The starting design is a 63-residue helical minibinder set against a thioredoxin-dependent peroxiredoxin from Planctomycetota. All the structures here are computed, and so is every outcome judged from their interfaces; nothing has been measured.

Target sequence: MIEPGEKAPAFSLKDQNGRLRRLSEFRGQLVVIYFYPEDDTPLCTTQACQFRDVTPELKKLGAVVLGISPQGVESKKAFAEKFELPFPVLADEKMTEKGPAVSVAYGAWGEKNMYGKIVRSMLRTTYLIGADGKVVRRWDRVKTPGHGEKVLGAVKAARD

Starting binder: GLLEELEEFIEELKKYPNDERADDFDILARILKREYDRMPRKEFRKELRELKRAFKKDRRENQ

Predicted complex (target, then binder):
Amino acid sequence: MIEPGEKAPAFSLKDQNGRLRRLSEFRGQLVVIYFYPEDDTPLCTTQACQFRDVTPELKKLGAVVLGISPQGVESKKAFAEKFELPFPVLADEKMTEKGPAVSVAYGAWGEKNMYGKIVRSMLRTTYLIGADGKVVRRWDRVKTPGHGEKVLGAVKAARD
Amino acid sequence: GLLEELEEFIEELKKYPNDERADDFDILARILKREYDRMPRKEFRKELRELKRAFKKDRRENQ
Repeated sequence: MIEPGEKAPAFSLKDQNGRLRRLSEFRGQLVVIYFYPEDDTPLCTTQACQFRDVTPELKKLGAVVLGISPQGVESKKAFAEKFELPFPVLADEKMTEKGPAVSVAYGAWGEKNMYGKIVRSMLRTTYLIGADGKVVRRWDRVKTPGHGEKVLGAVKAARD
Repeated sequence: GLLEELEEFIEELKKYPNDERADDFDILARILKREYDRMPRKEFRKELRELKRAFKKDRRENQ
């Protein structure tokens, strides 16, 4: 897990258009990164649409949204097209022994008890990263209702 | 077949788009789907039945 005040781990991941996106390309902007388990599941879709709905206001505040999950570029393309997502969704598809590489580096991958089964899976985690590349805030084990608005509020507060 | 039965189960989960408990079943179903070519068919069928039974139980207990 990355704590507030610490430097956010670097990455280079393909978005839905196959374009490599790096955290460093967003220096000077506030960056919202949200980790989600699966493209096009009902709850992941709800979360993506929440971020879509607040994206215009986030852009006015100098903030960008990035979604990250383990599925590949073709899945990201289909997901983003289907729900008209206006922000990059990034494919963390390099699987290491510990899990998807970037998700592991951010502490967003771990054990979860699903009805008696212990499963290693994405833990819904959202980071707000400052213009200097340091973590401003982290939300762990995110509950989807109201999350987009909660993050928007935190971005407003970070802007003063 | 079994994949079609699993896909029908995943489709049923779309009835619950804001339900975190149903989201766990969706994730488990997709994990099982990825094991289709690597798991004996008898074991796959058993896992699918257990998953569906657990979901029905969850719906009855958490309505």

The binder lays its second helix across the target. On one side, its D23, D26, I27 and R30 meet the target's stretch from P37 to L43. On the other, R21, D24, F25 and L28 gather around target M114 and Y115, joined by D58 from the third helix. Salt bridges link binder E20 to target K143, D23 to R124, D24 to K112, R34 to E38 and E47 to K117. Binder K14, in the first helix, rests on target P42, while P17 and N18 in the following loop hydrogen-bond to target T46. This design is the first baseline, and each mutant is built on, and compared with, the best design so far.

Looking at P17F+D24E+A29Q, the predicted binding verdict is neutral. F17 gives up proline's backbone hydrogen bond to target T46 and only grazes target Y115. E24 keeps the salt bridge to target K112, and Q29, like the alanine before it, has no lasting partner. The binder shifts, bringing I31 onto target V119 but separating E20 from target K143. Gains and losses may cancel, and the baseline stays.

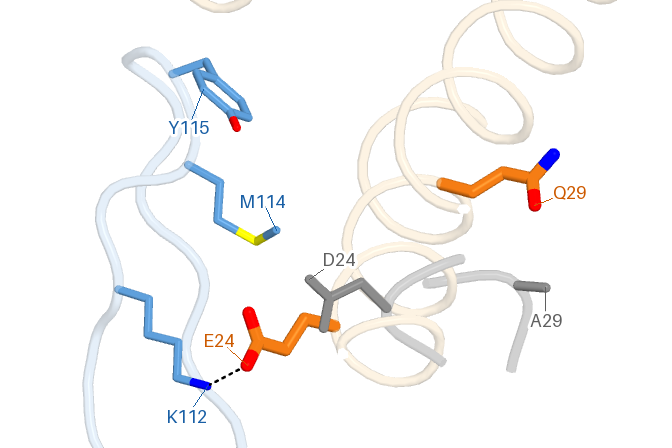
D24E and A29Q are shown with target K112, M114 and Y115, with old side chains gray, new ones orange and target residues blue. The close-ups each come from a single predicted structure, whose polar contacts are dashed; the text goes by what most predictions agree on, which may be fewer bonds.

For the L13M+D23M+R30H variant, the predicted affinity declines sharply. No reliable placement emerges, so only the old contacts offer clues. L13 hardly reached the target, but D23 paired with target R124 and R30 lay against target E38 and T41. Methionine cannot form a salt bridge and histidine is shorter than arginine, though neither can be blamed alone.

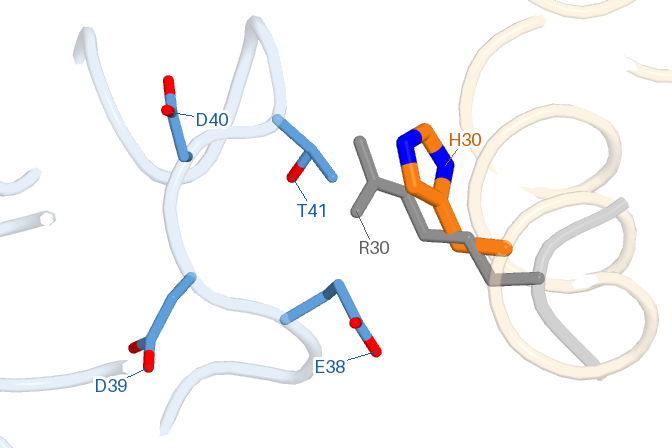
R30H is shown with target E38, D39, D40 and T41.

The computed affinity of the F25V variant, set against the baseline, comes out ahead. The phenylalanine rested on target Y115, whereas the small valine just brushes target M114. The binder resettles with L13 on target Y115, P17 on target P42 and R21 on target M114, though P17 loses its bond to target T46. The benefit probably comes from this new seating, since valine itself touches so little. F25V is carried forward.

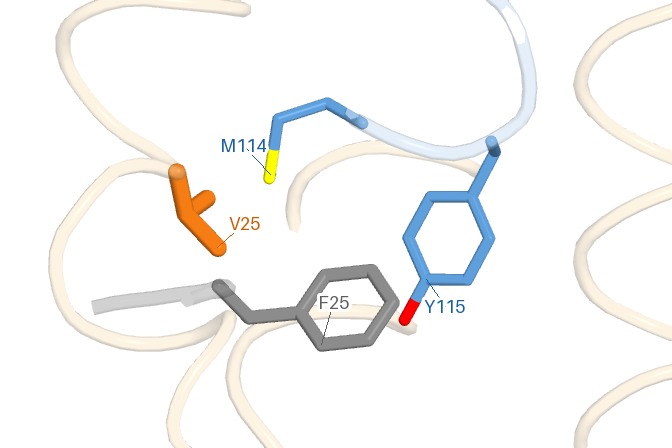
F25V is shown with target M114 and Y115.

Versus the baseline, D24E+V25L+R30K is predicted to bind better. R30 had no stable contact after the last shift, but K30 lies along target E38 and hydrogen-bonds to the backbone of target D39 and D40, a fitting place for an amine in this acidic loop. L25 restores a hydrophobic contact with target Y115. E24 stays on target M114 but gives up the aspartate's bonds to target K112 and S121. As the binder moves again, K14 forms a salt bridge with target D40 and P17 regains target T46. The substitutions share the credit, and all three enter the baseline.

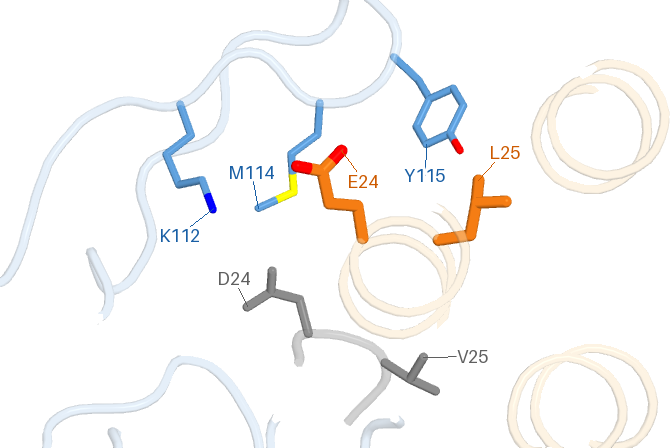
D24E and V25L are shown with target K112, M114 and Y115, the old binder laid onto the new pose.

In the L25M+I27V+L28Q variant, the modelled bond with the target is much weaker than in the baseline. M25 trades target Y115 for M114, the shorter V27 no longer reaches target M114, and polar Q28 keeps target M114 but loses Y115. Binder K14 and P17 also let go of target D40 and T46. Thinning the hydrophobic cover over the methionine and tyrosine is a plausible cause.

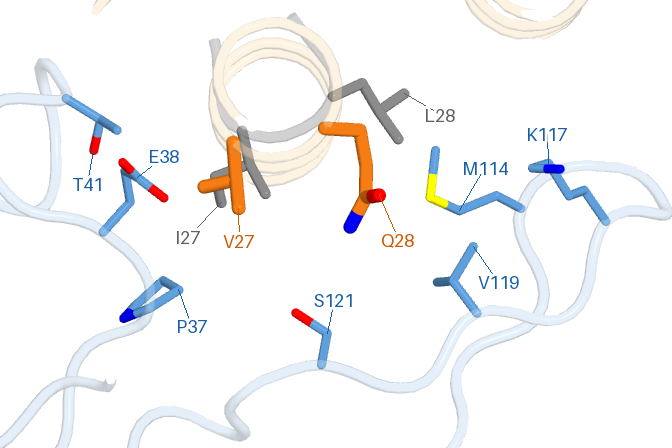
I27V and L28Q are shown with target P37, E38, M114 and V119.

The binder with E20Q+E24P+L25M is a far weaker predicted hit than the baseline. Its position on the target becomes uncertain. Q20 lacks the charge that paired E20 with target K143, and M25 replaces the leucine that met target Y115. Proline at 24, where glutamate touched target M114, has no backbone NH and may distort the second helix. Any of these could contribute.

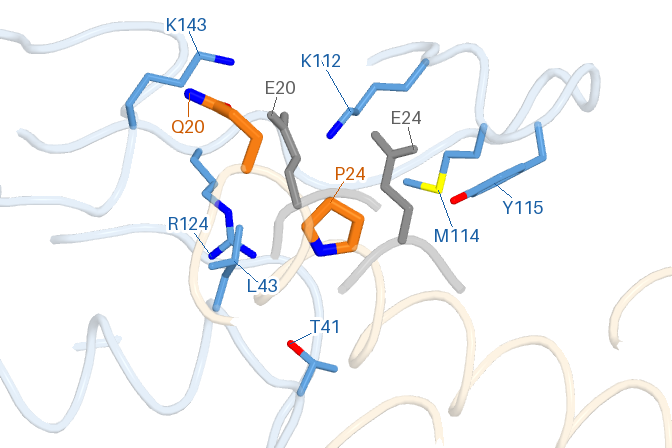
E20Q and E24P, laid onto the earlier design's pose, are shown with target L43, M114 and K143.

Looking at A54H, the computed verdict is strongly unfavorable. Alanine in the third helix already touched target Y115; histidine adds a hydrogen bond to that residue's backbone and reaches target G116. Binder E35 and L51 also gain contacts with target K117. Across the interface, however, K14 and P17 lose target D40 and T46. In this background, the local gains seem to come at the expense of the opposite edge.

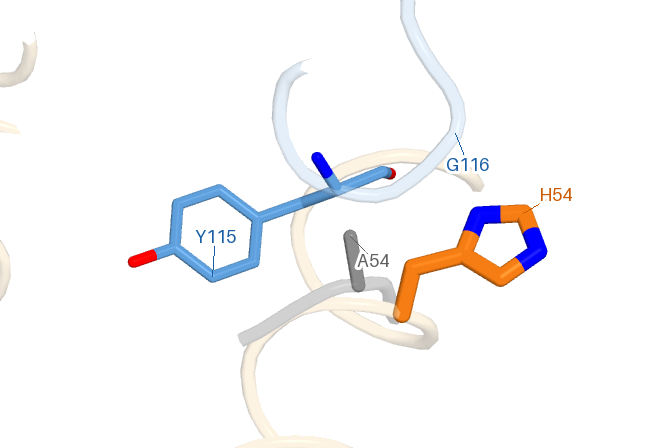
A54H is shown with target Y115 and G116, the old binder laid onto the new pose.

For the Y16F variant, the predicted affinity holds steady. Either ring in this binder loop only skims target P42, so the hydroxyl appears to do little for the interface. The baseline keeps its tyrosine.

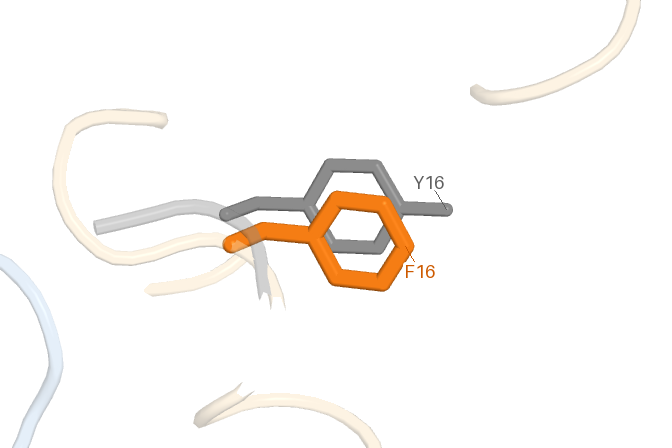
Y16F is shown with no target residue close enough to draw.

The modelled affinity of the K30E+I31L+E47S variant, set against the baseline, comes out far behind. E30 loses all of lysine's hold on target E38, D39 and D40, as might be expected of an acid facing acids. L31 meets target K117, while S47 reduces a salt bridge with that lysine to a hydrogen bond. The binder shifts, and K14 and P17 again part from target D40 and T46. The charge reversal is a natural suspect, but it is not tested alone.

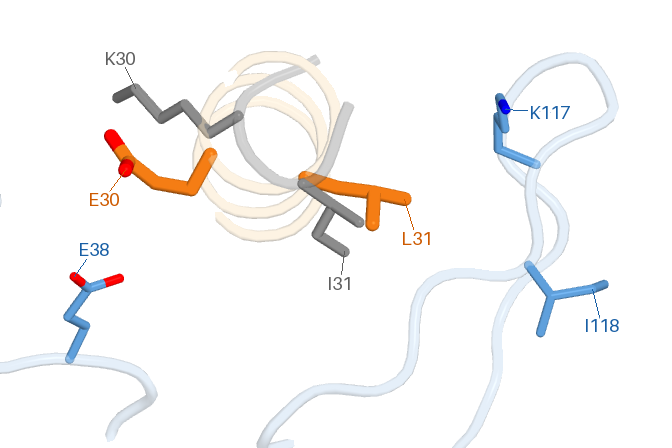
K30E and I31L are shown with target E38, K117 and I118, the old binder laid onto the new pose.

Versus the baseline, N18D+E20L+I27F is predicted to bind much worse. The complex has no dependable arrangement to inspect. N18 was marginal to the interface by this stage, but leucine at 20 cannot pair with target K143. Phenylalanine may also be too bulky for the space I27 filled between target P37, E38 and M114.

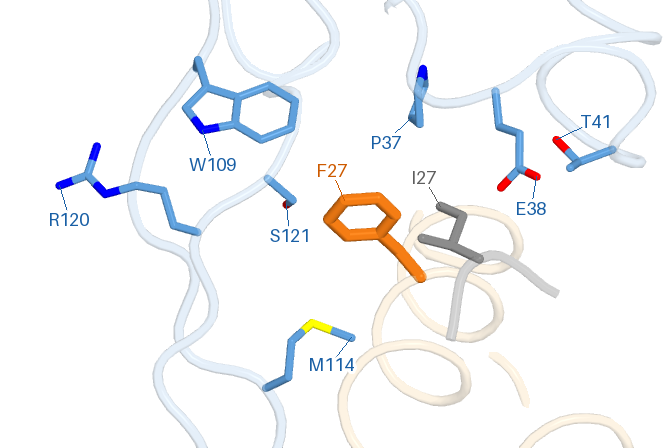
I27F is shown with target P37, E38, T41 and M114.

In the P17A variant, the computed bond with the target is far weaker than in the baseline. The backbone hydrogen bond to target T46 disappears, as do the contacts of binder K14 with target D40 and binder E20 with target L43. New salt bridges, including binder K30 to target E38, do not compensate. Proline's rigid ring may shape the loop for this seating. That role would depend on context, since P17F was tolerated with other substitutions in the starting design.

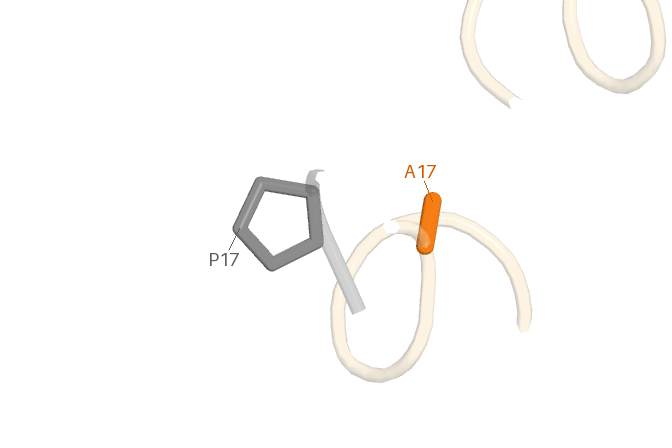
P17A is shown with the old binder laid onto the new pose and no target residue near enough to draw.

The binder with D23A+I27M+A54I is a much weaker predicted hit than the baseline. It finds no trustworthy position on the target. D23 had been hydrogen-bonding to target T41 and the backbone of target L43 while pairing with target R124, none of which an alanine side chain can do. The mutant also reshapes the hydrophobic contact at 27 and adds bulk beside target Y115, so the aspartate's share of the loss is uncertain.

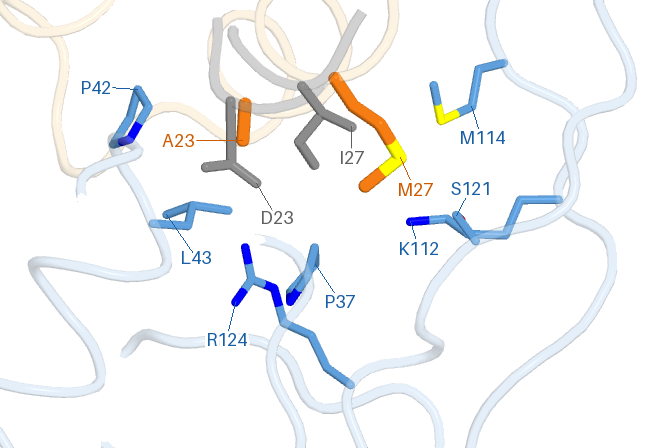
I27M and D23A are shown with target P37, P42, L43, M114 and R124.

Looking at D26A, the predicted verdict is favorable. The aspartate lay against target T41 and P42 without a salt bridge or hydrogen bond. Alanine keeps the T41 contact, and binder K14 settles against target D40, although K30 loses its bond to that residue's backbone. Removing an unpaired negative charge near an acidic loop likely helps, as may alanine's preference for helices. D26A joins the baseline.

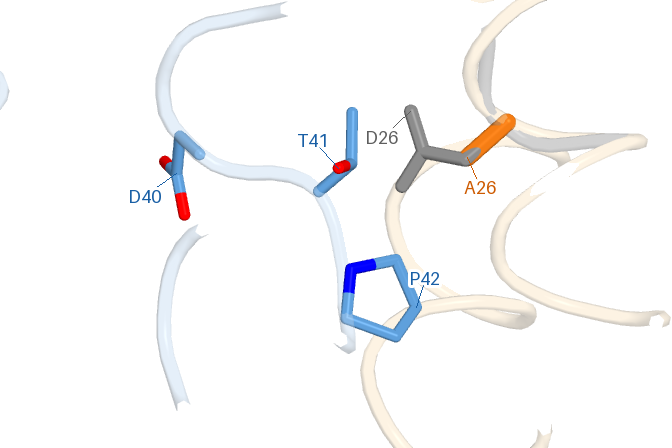
D26A is shown with target D40, T41 and P42.

For the A26G variant, the expected affinity declines. Without the methyl group, the residue scarcely reaches target T41, and glycine may loosen the helix too. Together with the previous mutant, this suggests a position suited to a small, uncharged side chain. Alanine stays.

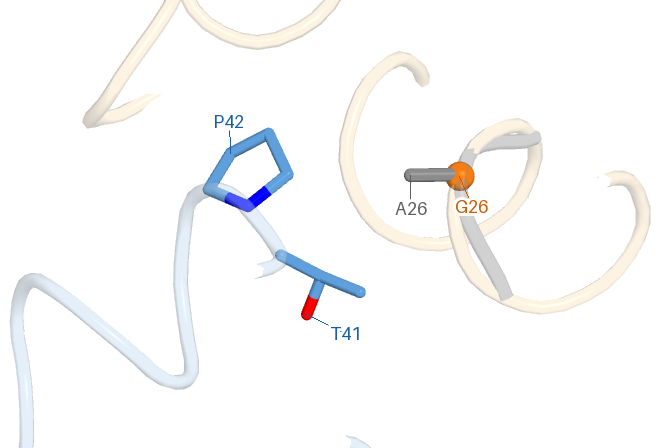
A26G is shown with target T41 and P42.

The predicted affinity of the I31M variant, set against the baseline, comes out even. Isoleucine only grazed target E38, while the longer methionine reaches hydrophobic target V119. Binder I27 meanwhile loses touch with target E38, perhaps offsetting the gain. The baseline is unchanged.

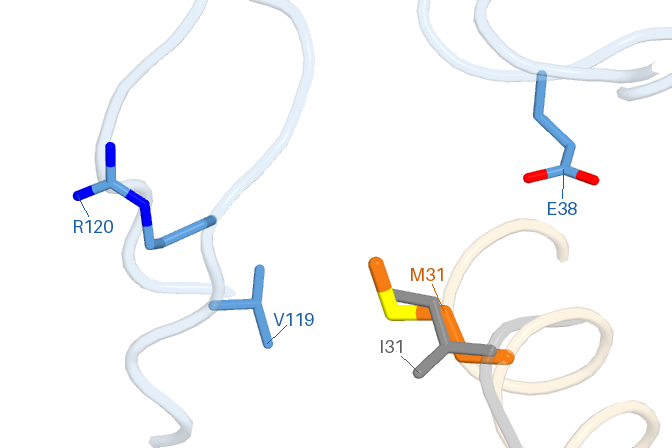
I31M is shown with target E38, V119 and R120.

Versus the baseline, I31M+R49K+A54H is predicted to bind better. M31 again meets target V119, and neither arginine nor lysine at 49 holds a target contact. H54 rests on target Y115, while binder E24 and L28 leave that ring. Unlike in the single A54H mutant, which lacked D26A, binder K14 and P17 keep their partners. Because I31M alone was neutral, the gain seems to need at least one of the other substitutions, but the contacts do not explain it. All three are kept.

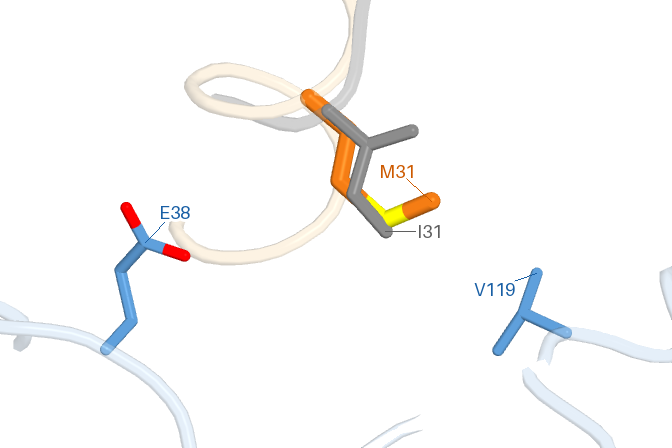
I31M is shown with target E38 and V119.

This mutant is the best design overall and is predicted to bind far better than the start, with a confidently modelled interface. Relative to the start, it carries D24E+F25L+D26A+R30K+I31M+R49K+A54H.

Final binder: GLLEELEEFIEELKKYPNDERADELAILAKMLKREYDRMPRKEFRKELKELKRHFKKDRRENQ

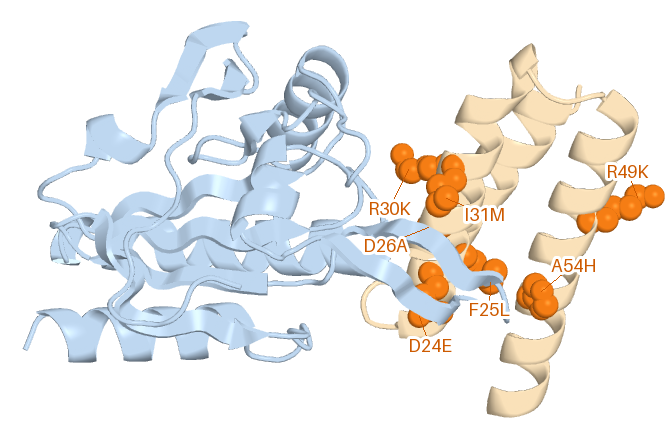
The whole final complex is shown with the target pale blue, the binder pale orange and side chains that differ from the start as orange spheres.

The predictions favor a binder that holds both sides of this site at once. Along the target's P37 to T46 stretch, they favor lysines at binder positions 14 and 30 facing the acidic loop, proline at 17 for the backbone bond to T46, and alanine at 26 against T41. They also favor keeping binder E20 and D23 opposite target K143 and R124, although these acids were only ever replaced in combinations. Around target M114 and Y115, the preferred surface is aliphatic, with binder L25, I27 and L28 supported by R21 and D58 at the tyrosine. Binder R34 and E47 supply outer salt bridges to target E38 and K117, while M31 and H54 are favored only as part of a combination.

The predictions argue against glycine or aspartate at binder position 26 and alanine at 17. On the weaker evidence of combined substitutions, they also discourage an acid at 30, proline at 24, a polar residue at 28 and replacing I27. Above all, they warn against gaining contacts near target Y115 and K117 at the cost of the hold on target D40 and T46.